# Mutations of a nanobody against a bacterial nucleotidyltransferase substrate binding protein

The target is a bacterial protein of the nucleotidyltransferase substrate binding protein family, and the sequence shown may be one domain of it. The binder is a nanobody. Residues are numbered sequentially along each chain.

Target sequence: MERLKKRLEVAKKALMTLQELESEPESKMRRDATIQRFEYSFEAMWKAAKQYLNDIEGLDLGSPKGVIRACFQVGLLTQAQTRLALAMTDARNLTSHTYNESLADNIFSKIKDYHTLMSECLNSLETKILSLSDSDD

Starting nanobody, the first baseline: QVQLVESGGGLVQPGRSLRLSCAASGYSISNYIVAWYRQAPGKQRELVASILSGGGTDYADSVKGRFTISRDNGKNTVYLQMNSLKPEDTAVYYCNVLSKDYWGQGTQVTVSS

Backbone model:
């Protein structure tokens, strides 16, 4: 529970740093910073979801896509959210190739929707954890 | 109070078309991902199509080339154009803003001779 709460706080902070760039003027520098913050926001989120599945659902998954599919199975994600999360994982895997301008622009154009997805998943995890804490009283 | 209202369903013959509407009230959907789902009797609800806030679309294989999802942010509405309808498309159709727990009542589509 303590490790899970720490991972959720790391993920929340990462998502805040990603959102902060929305107020900056568009530029290649903003785009590249946005992709970098997407990278670490994705990492923080999937590790938080992995920790939840381990601690609460008794599931141990070794990959982001495995974690995403398990989140669907346990009711944390809808089918639409799951398809988008799998697409987001593919985008994350391509970020090492963003020296390609066309690829960088394509990834950048979707990050707002990815941020929305990750923020909703974070809220769902936090709500679930709060309901468990209330039950333990 | 957030509401989604599906409309445009009906009884049609195979090969015909219908256009479904998903109208939102109580909030703007312009910055949200919207999806259409369907549920046939005795089956699980399945994703049909989705549209990103930026306009990118995704479709289930069973409807690709026949169905088109679109949005009109000025009317706060998302549409599903369903062409070349088949009996297998018979279901209650629901729209959902990218949210785990909010569903409307749906609109019935029946494709029969």
């Amino acid at each position: 529970m303590e490790r899970l709460k720490k991972r959720l706080e790391v993920a929340k902070k990462a998502l805040m740093t990603l959102q902060e760039l929305e107020s900056e003027p568009e530029s290649k520098m903003r785009r590249d910073a946005t992709i970098q913050r997407f990278e670490y926001s994705f990492e923080a989120m999937w590790k938080a979801a992995k920790q939840y599945l381990n601690d609460i659902e008794g599931l141990d998954l070794g990959s982001p896509k495995g974690v995403i599919r398990a989140c669907f199975q346990v009711g944390l994600l809808t089918q639409a959210q799951t398809r988008l999360a799998l697409a987001m994982t593919d985008a994350r895997n391509l970020t090492s190739h963003t020296y390609n301008e066309s690829l960088a622009d394509n990834i950048f154009s979707k990050i707002k929707d990815y941020h929305t997805l990750m923020s909703e998943c974070l809220n769902s995890l936090e709500t679930k954890i709060l309901s468990l804490s209330d039950s333990d009283d | 109070q957030v509401q989604l209202v599906e409309s445009g369903g009906g009884l049609v013959q195979p090969g015909r078309s219908l256009r479904l509407s998903c109208a939102a009230s109580g909030y703007s959907i312009s910055n949200y991902i919207v999806a259409w789902y369907r549920q046939a009797p005795g089956k699980q609800r399945e994703l049909v199509a989705s549209i990103l806030s930026g306009g990118g679309t995704d479709y289930a294989d069973s409807v690709k080339g026949r169905f088109t999802i679109s949005r009109d942010n000025g009317k706060n509405t998302v549409y599903l154009q369903m062409n070349s309808l088949k009996p297998e498309d018979t279901a209650v159709y629901y729209c959902n803003v990218l949210s785990k727990d909010y569903w409307g009542q749906g609109t019935q589509v029946t494709v029969s001779s």

All structures here are computed models, and whether a mutation helps or harms binding is likewise a computed prediction that no experiment has checked.

## Serine 53 to glutamine

Changing serine 53 to glutamine in CDR2 is predicted to weaken binding, so the baseline stays as it is. In the baseline, Ser53 makes two hydrogen bonds to target Asp113, one of them from its own backbone. The model gives no dependable placement for the mutant, so its contacts cannot be read. Glutamine is also polar but considerably larger, and the likely problem is fitting that extra bulk where a small residue sat against Asp113.

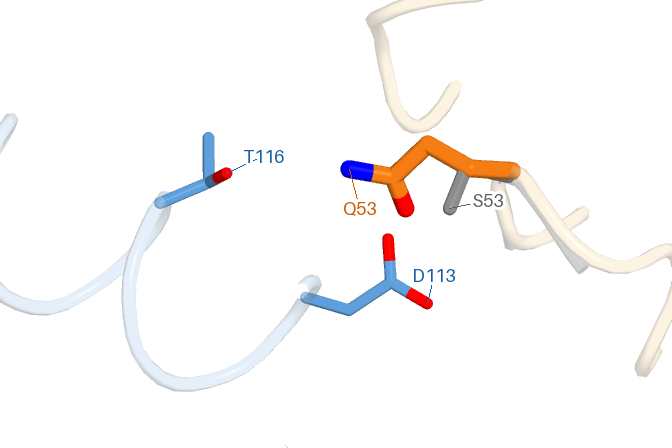
Serine 53 to glutamine, modelled onto the earlier design's pose, with the old side chain in gray, the new one in orange and target residues Asp113 and Thr116 in blue. Throughout, dashed lines are the polar contacts of just the one model drawn; some don't hold up in repeat predictions, and the text doesn't count them.

## Serine 99 to alanine

In CDR3, the mutation of serine 99 to alanine is predicted to weaken binding, and the baseline is kept. Ser99 makes only slight contact with target Gln81 and Glu120. Alanine removes the hydroxyl group and leaves a smaller, nonpolar side chain, but the mutant has no reliable modelled pose. With so little contact to lose, the interface does not explain the result.

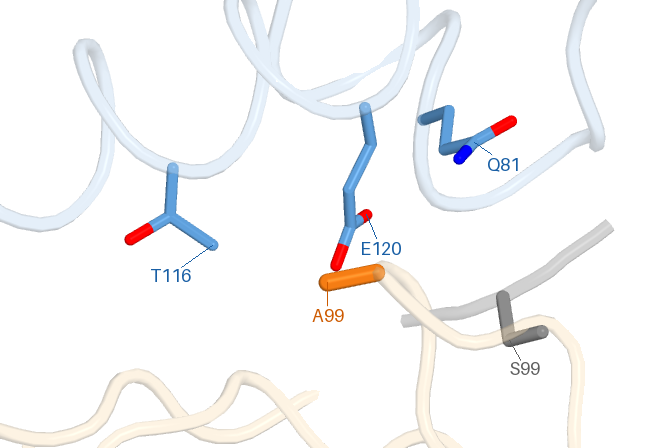
Serine 99 to alanine, modelled onto the earlier design's pose, near target residues Gln81, Thr116 and Glu120.

## Lysine 100 to threonine

Weaker binding is also predicted when lysine 100, the next CDR3 residue, becomes threonine; the baseline does not change. The lysine side chain hydrogen-bonds to the backbone of target Gly75 and lies against Leu76 and Thr78. Threonine is shorter and uncharged, so it probably cannot replace that reach, although the mutant's own contacts are too uncertain to confirm this.

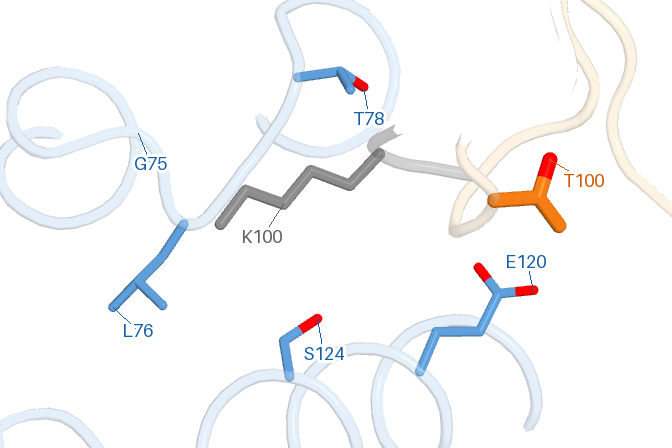
Lysine 100 to threonine, modelled onto the earlier design's pose, with target residues Gly75, Leu76, Thr78, Glu120 and Ser124 drawn.

## Leucine 98 to isoleucine

Replacing leucine 98 with isoleucine in CDR3 is predicted to strengthen binding, and the mutant becomes the new baseline. Leu98 packs against target Ala80, Gln81 and Leu117. Ile98 keeps the first two contacts and loses the one to Leu117. Both side chains are hydrophobic and equal in size, differing only in where they branch. The contact list, which gets shorter, does not account for the gain.

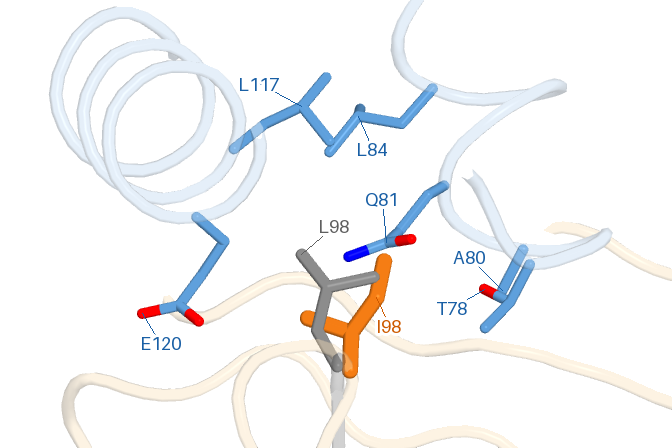
Leucine 98 to isoleucine, with target residues Thr78, Ala80, Gln81, Leu84, Leu117 and Glu120 drawn.

## Tyrosine 59 to serine

With Ile98 in place, mutating tyrosine 59 to serine in CDR2 is predicted to weaken binding strongly. The baseline is retained. Tyr59 has only a light contact with target Arg83, and the serine mutant settles into no trustworthy pose. Serine is much smaller and lacks the aromatic ring, yet so slight a contact does not explain so large a loss.

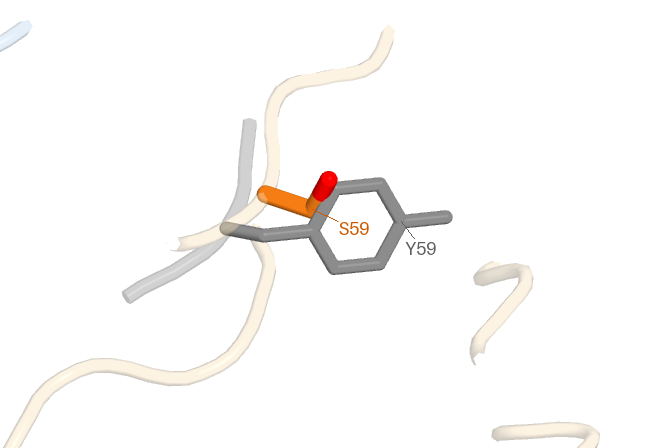
Tyrosine 59 to serine, with no target residue close enough to be drawn.

## Serine 99 to alanine, beside isoleucine 98

The mutation of serine 99 to alanine, now made next to Ile98, is predicted to weaken binding strongly, and the baseline again stands. Here Ser99 touches target Glu120 only slightly, and the alanine mutant's placement is again unreliable. The direction matches the same mutation beside Leu98, but the predicted loss is larger. The contacts do not show why.

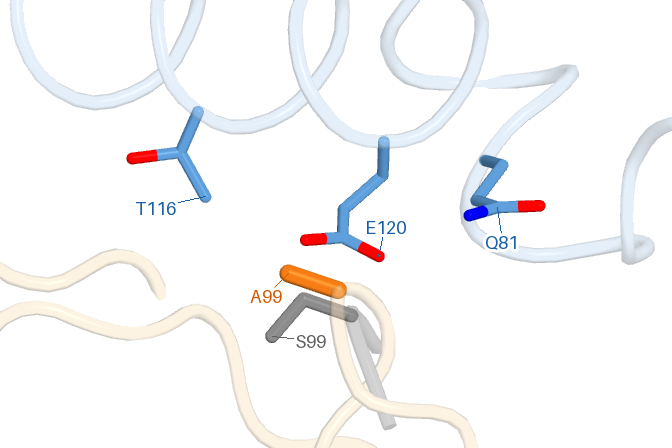
Serine 99 to alanine in the later baseline, modelled onto the earlier design's pose, near target residues Gln81, Thr116 and Glu120.

## Isoleucine 33 to valine with tyrosine 59 to asparagine

This double mutant, with isoleucine 33 to valine in CDR1 and tyrosine 59 to asparagine in CDR2, is predicted to strengthen binding and becomes the baseline. Val33 still packs on target Asp113, as Ile33 did. At position 59, a light touch on Arg83 gives way to a hydrogen bond from the backbone of Asn59 to that residue. Elsewhere, binder Leu52 loses its packing on target Leu84. The new bond may contribute, but the two mutations arrive together, so neither can be credited alone.

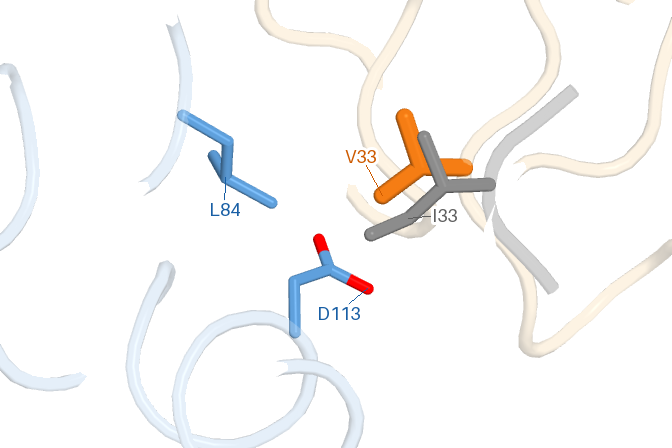
Isoleucine 33 to valine, with target residues Leu84 and Asp113 drawn.

## Glycine 56 to threonine

Stronger binding is predicted when glycine 56 in CDR2 becomes threonine, and this mutant is the next baseline. Gly56 has no lasting contact with the target, while Thr56 lightly touches Lys110. Leu52 regains its packing on target Leu84, and Ser99 loses its packing on Glu120. A plausible reason is that threonine supplies a side chain where glycine has none, though the direct contact it adds is small.

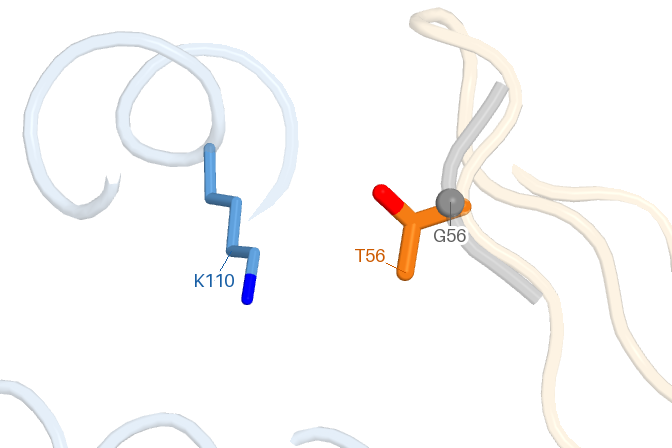
Glycine 56 to threonine, with target residue Lys110 drawn.

## Serine 99 to methionine

Mutating serine 99 to methionine is predicted to strengthen binding, and the mutant replaces the baseline. Ser99 only grazes target Gln81 and Glu120, whereas Met99 packs against Thr116, Leu117 and Glu120. The likely reason is size combined with hydrophobic character: methionine is long enough to cover more of the helix and can bury nonpolar surface against Leu117.

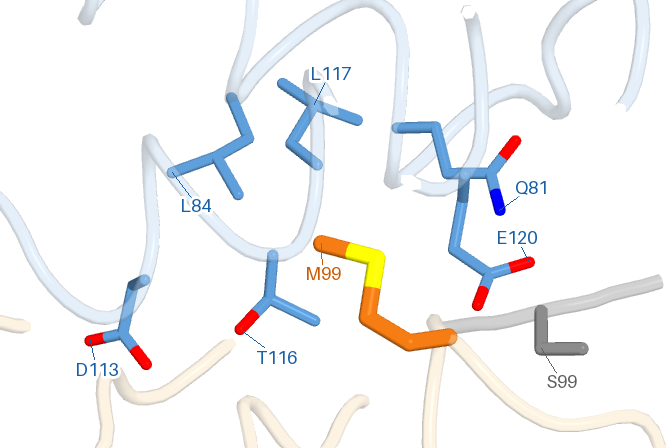
Serine 99 to methionine, with target residues Gln81, Leu84, Asp113, Thr116, Leu117 and Glu120 drawn.

## Serine 53 to aspartate

Changing serine 53 to aspartate is predicted to weaken binding strongly; the baseline is unchanged. Ser53 still holds its two hydrogen bonds to target Asp113, and the mutant yields no pose firm enough to interpret. Aspartate would put a negative charge near the negatively charged Asp113, so repulsion is a reasonable inference. It cannot be the whole account of this position, because uncharged glutamine is also predicted to do worse than serine.

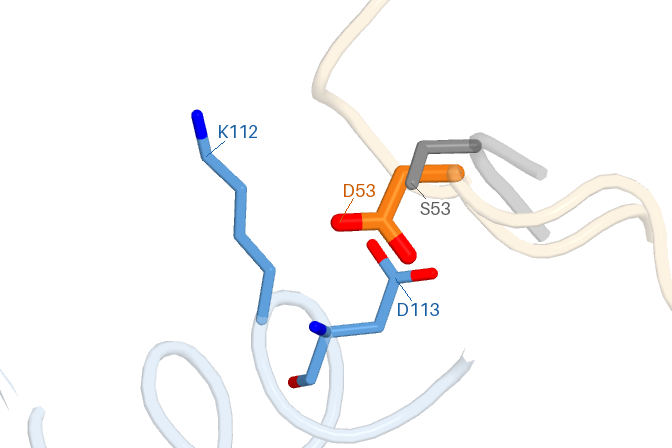
Serine 53 to aspartate, modelled onto the earlier design's pose, with target residues Lys112 and Asp113 drawn.

## Isoleucine 98 to alanine

The mutation of isoleucine 98 to alanine is predicted to weaken binding strongly, leaving the baseline in place. Ile98 packs on target Ala80 and Gln81 and also hydrogen-bonds to Gln81 through its backbone. Ala98 only brushes those two residues, and the bond is gone. Nearby, Tyr37 loses its packing on Ala80 and Met99 its packing on Glu120. Alanine is probably too small to fill the space that leucine and isoleucine both occupy.

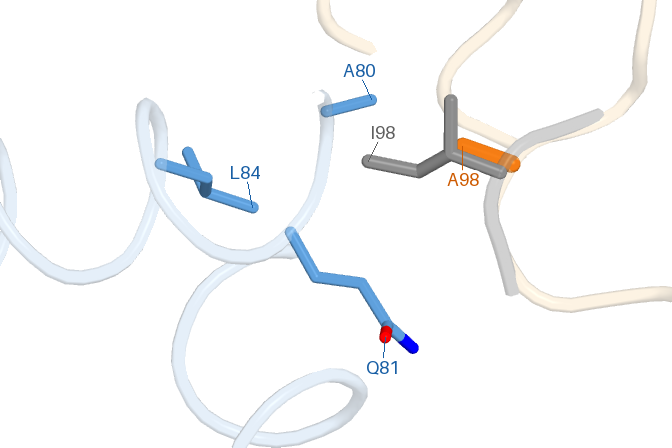
Isoleucine 98 to alanine, with target residues Ala80, Gln81 and Leu84 drawn.

## Methionine 99 to alanine

Cutting methionine 99 back to alanine is predicted to weaken binding strongly, and the baseline holds. Met99 packs on target Thr116, Leu117 and Glu120; the mutant's contacts cannot be read with confidence. Alanine is hydrophobic but short, so the loss probably reflects missing reach.

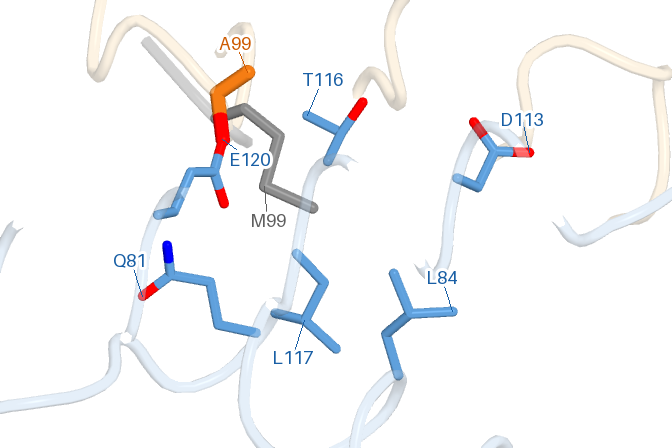
Methionine 99 to alanine, with target residues Gln81, Leu84, Asp113, Thr116, Leu117 and Glu120 drawn.

## Valine 33 to isoleucine

Returning valine 33 to isoleucine, with the other mutations kept, is predicted to weaken binding strongly. The baseline keeps Val33, which packs on target Asp113, and the mutant has no dependable pose. The two side chains differ by a single carbon, so the slightly larger one may fit poorly in the present surroundings. This isolates a preference for valine in this baseline, but does not settle how much it contributed when it arrived with Asn59.

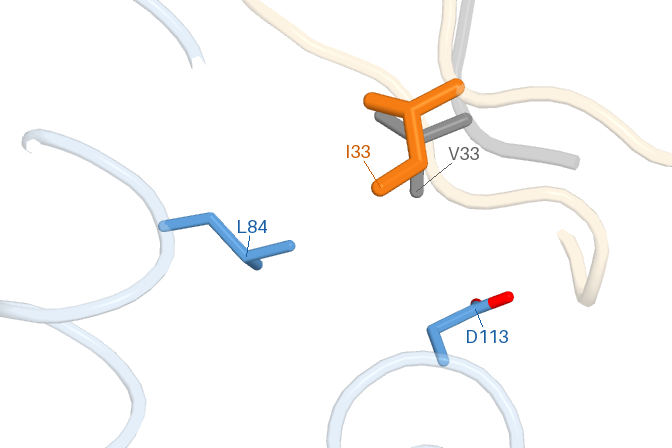
Valine 33 to isoleucine, with target residues Leu84 and Asp113 drawn.

## Tyrosine 32 to lysine with methionine 99 to alanine

The pairing of tyrosine 32 to lysine in CDR1 with methionine 99 to alanine in CDR3 is predicted to weaken binding strongly, and the baseline is kept. Tyr32 lightly touches target Asp113, and Lys32 makes no lasting contact despite its opposite charge. Ala99 keeps the packing on Thr116 but loses Leu117 and Glu120. Since methionine 99 to alanine alone is predicted to be strongly harmful, lysine's share is unknown.

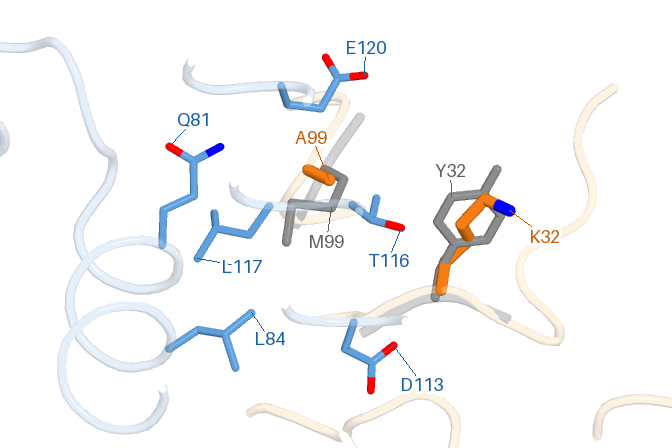
Tyrosine 32 to lysine with methionine 99 to alanine, with target residues Gln81, Leu84, Asp113, Thr116, Leu117 and Glu120 drawn.

## Serine 53 to arginine

Arginine in place of serine 53 is predicted to weaken binding strongly, so Ser53 and its two hydrogen bonds to target Asp113 remain in the baseline. The mutant's pose is too uncertain to interpret. Arginine's positive charge could attract Asp113, yet the prediction is still unfavorable. Glutamine, aspartate and arginine differ in charge but are all larger than serine, which makes size the simplest shared explanation.

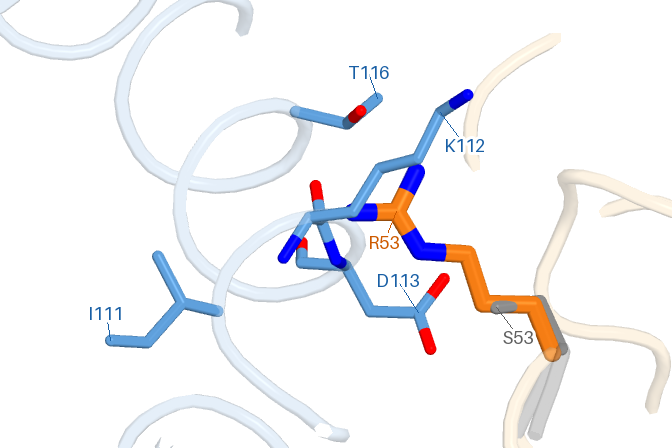
Serine 53 to arginine, modelled onto the earlier design's pose, with target residues Ile111, Lys112, Asp113 and Thr116 drawn.

## Glycine 54 to arginine

At the neighboring CDR2 position, glycine 54 to arginine is predicted to weaken binding strongly, and the baseline does not move. Gly54 makes a slight contact with target Asp113, while the mutant has no settled placement. Arginine is far bulkier than glycine, so crowding is the likely difficulty, and any attraction to Asp113 does not appear to compensate.

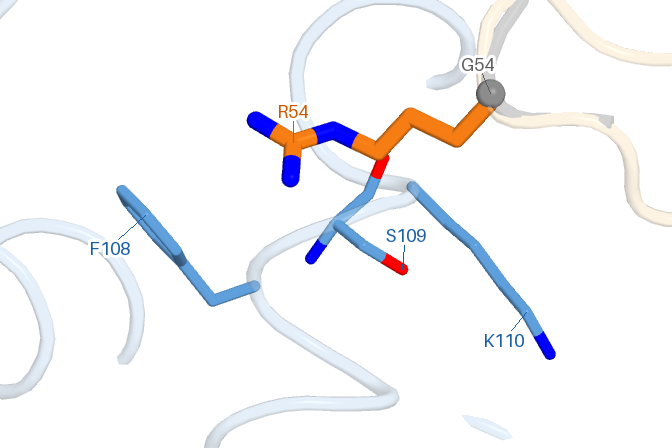
Glycine 54 to arginine, modelled onto the earlier design's pose, with target residues Phe108, Ser109 and Lys110 drawn.

## Valine 33 to isoleucine with alanine 35 to serine

Combining valine 33 to isoleucine with alanine 35 to serine, both in CDR1, is predicted to weaken binding strongly; the baseline survives. Val33 packs on target Asp113 and Ala35 lightly touches Ala80, but neither replacement has a trustworthy pose. Isoleucine 33 alone is already predicted to be strongly harmful, so the effect of Ser35 cannot be separated.

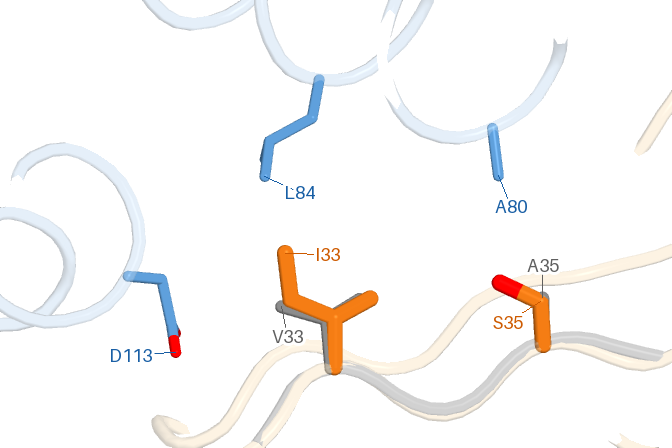
Valine 33 to isoleucine with alanine 35 to serine, modelled onto the earlier design's pose, with target residues Ala80, Leu84 and Asp113 drawn.

## Tyrosine 32 to lysine with alanine 35 to serine

The double mutant with tyrosine 32 to lysine and alanine 35 to serine is predicted to weaken binding strongly, and the baseline stays. Tyr32 and Ala35 make only light contacts, with target Asp113 and Ala80 respectively, and the mutant's arrangement is unresolved. Those contacts do not explain the size of the loss, nor which mutation causes it.

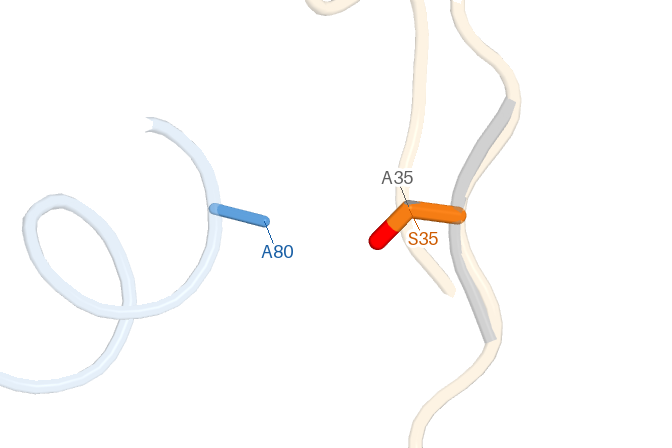
Alanine 35 to serine, modelled onto the earlier design's pose, with target residue Ala80 drawn.

## The best design

The best design is the serine 99 to methionine mutant, which also carries Ile98, Val33, Asn59 and Thr56. It is predicted to bind far more strongly than the starting nanobody.

Best nanobody sequence: QVQLVESGGGLVQPGRSLRLSCAASGYSISNYVVAWYRQAPGKQRELVASILSGGTTDNADSVKGRFTISRDNGKNTVYLQMNSLKPEDTAVYYCNVIMKDYWGQGTQVTVSS

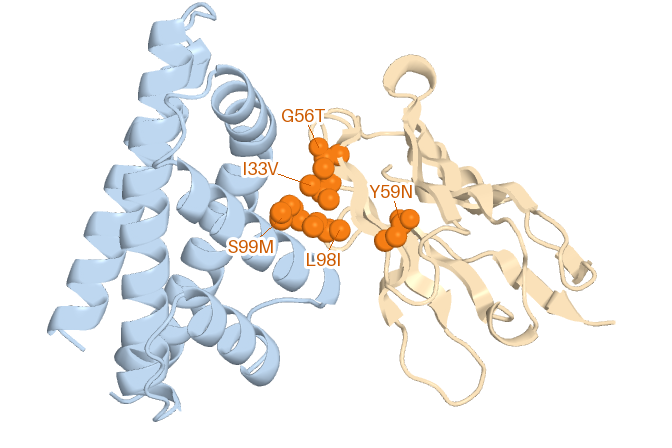
The whole final complex, with the target in pale blue, the binder in pale orange and the side chains that differ from the start as orange spheres.

## What this target wants from a binder

The predictions favor a hydrophobic CDR3 contact on the target's helical surface. Position 98 needs a branched, medium-sized hydrophobic side chain: isoleucine is preferred to leucine, and alanine is too small. Position 99 favors the long, hydrophobic methionine, which packs on Thr116, Leu117 and Glu120; alanine is unfavorable in every setting tried.

Around target Asp113, the predictions favor compact residues. Serine suits position 53, and larger replacements are disfavored whether neutral, negative or positive. Glycine is preferred to arginine at position 54, and valine to isoleucine at position 33 once the other mutations are present. A positive charge facing Asp113 is therefore not a reliable gain by itself.

At the edge of CDR2, threonine 56 adds packing on target Lys110. Asparagine 59 is acceptable beside Val33, but its separate benefit is unproven, and serine there is disfavored. Lysine 100 was preferred to threonine in the starting design, though its early contacts are absent from the final modelled interface.

Several contacts in the final model were never tested by mutation: Asp58 forms a salt bridge with target Arg83, Leu47 packs on Gln79, Ala80 and Arg83, and Tyr37 hydrogen-bonds through its side chain to the backbone of Ala80. Keeping them is a sensible precaution. Tyr32 and Ala35 are also best left alone, since the double mutants that changed them are predicted to do much worse, although their individual roles remain unresolved.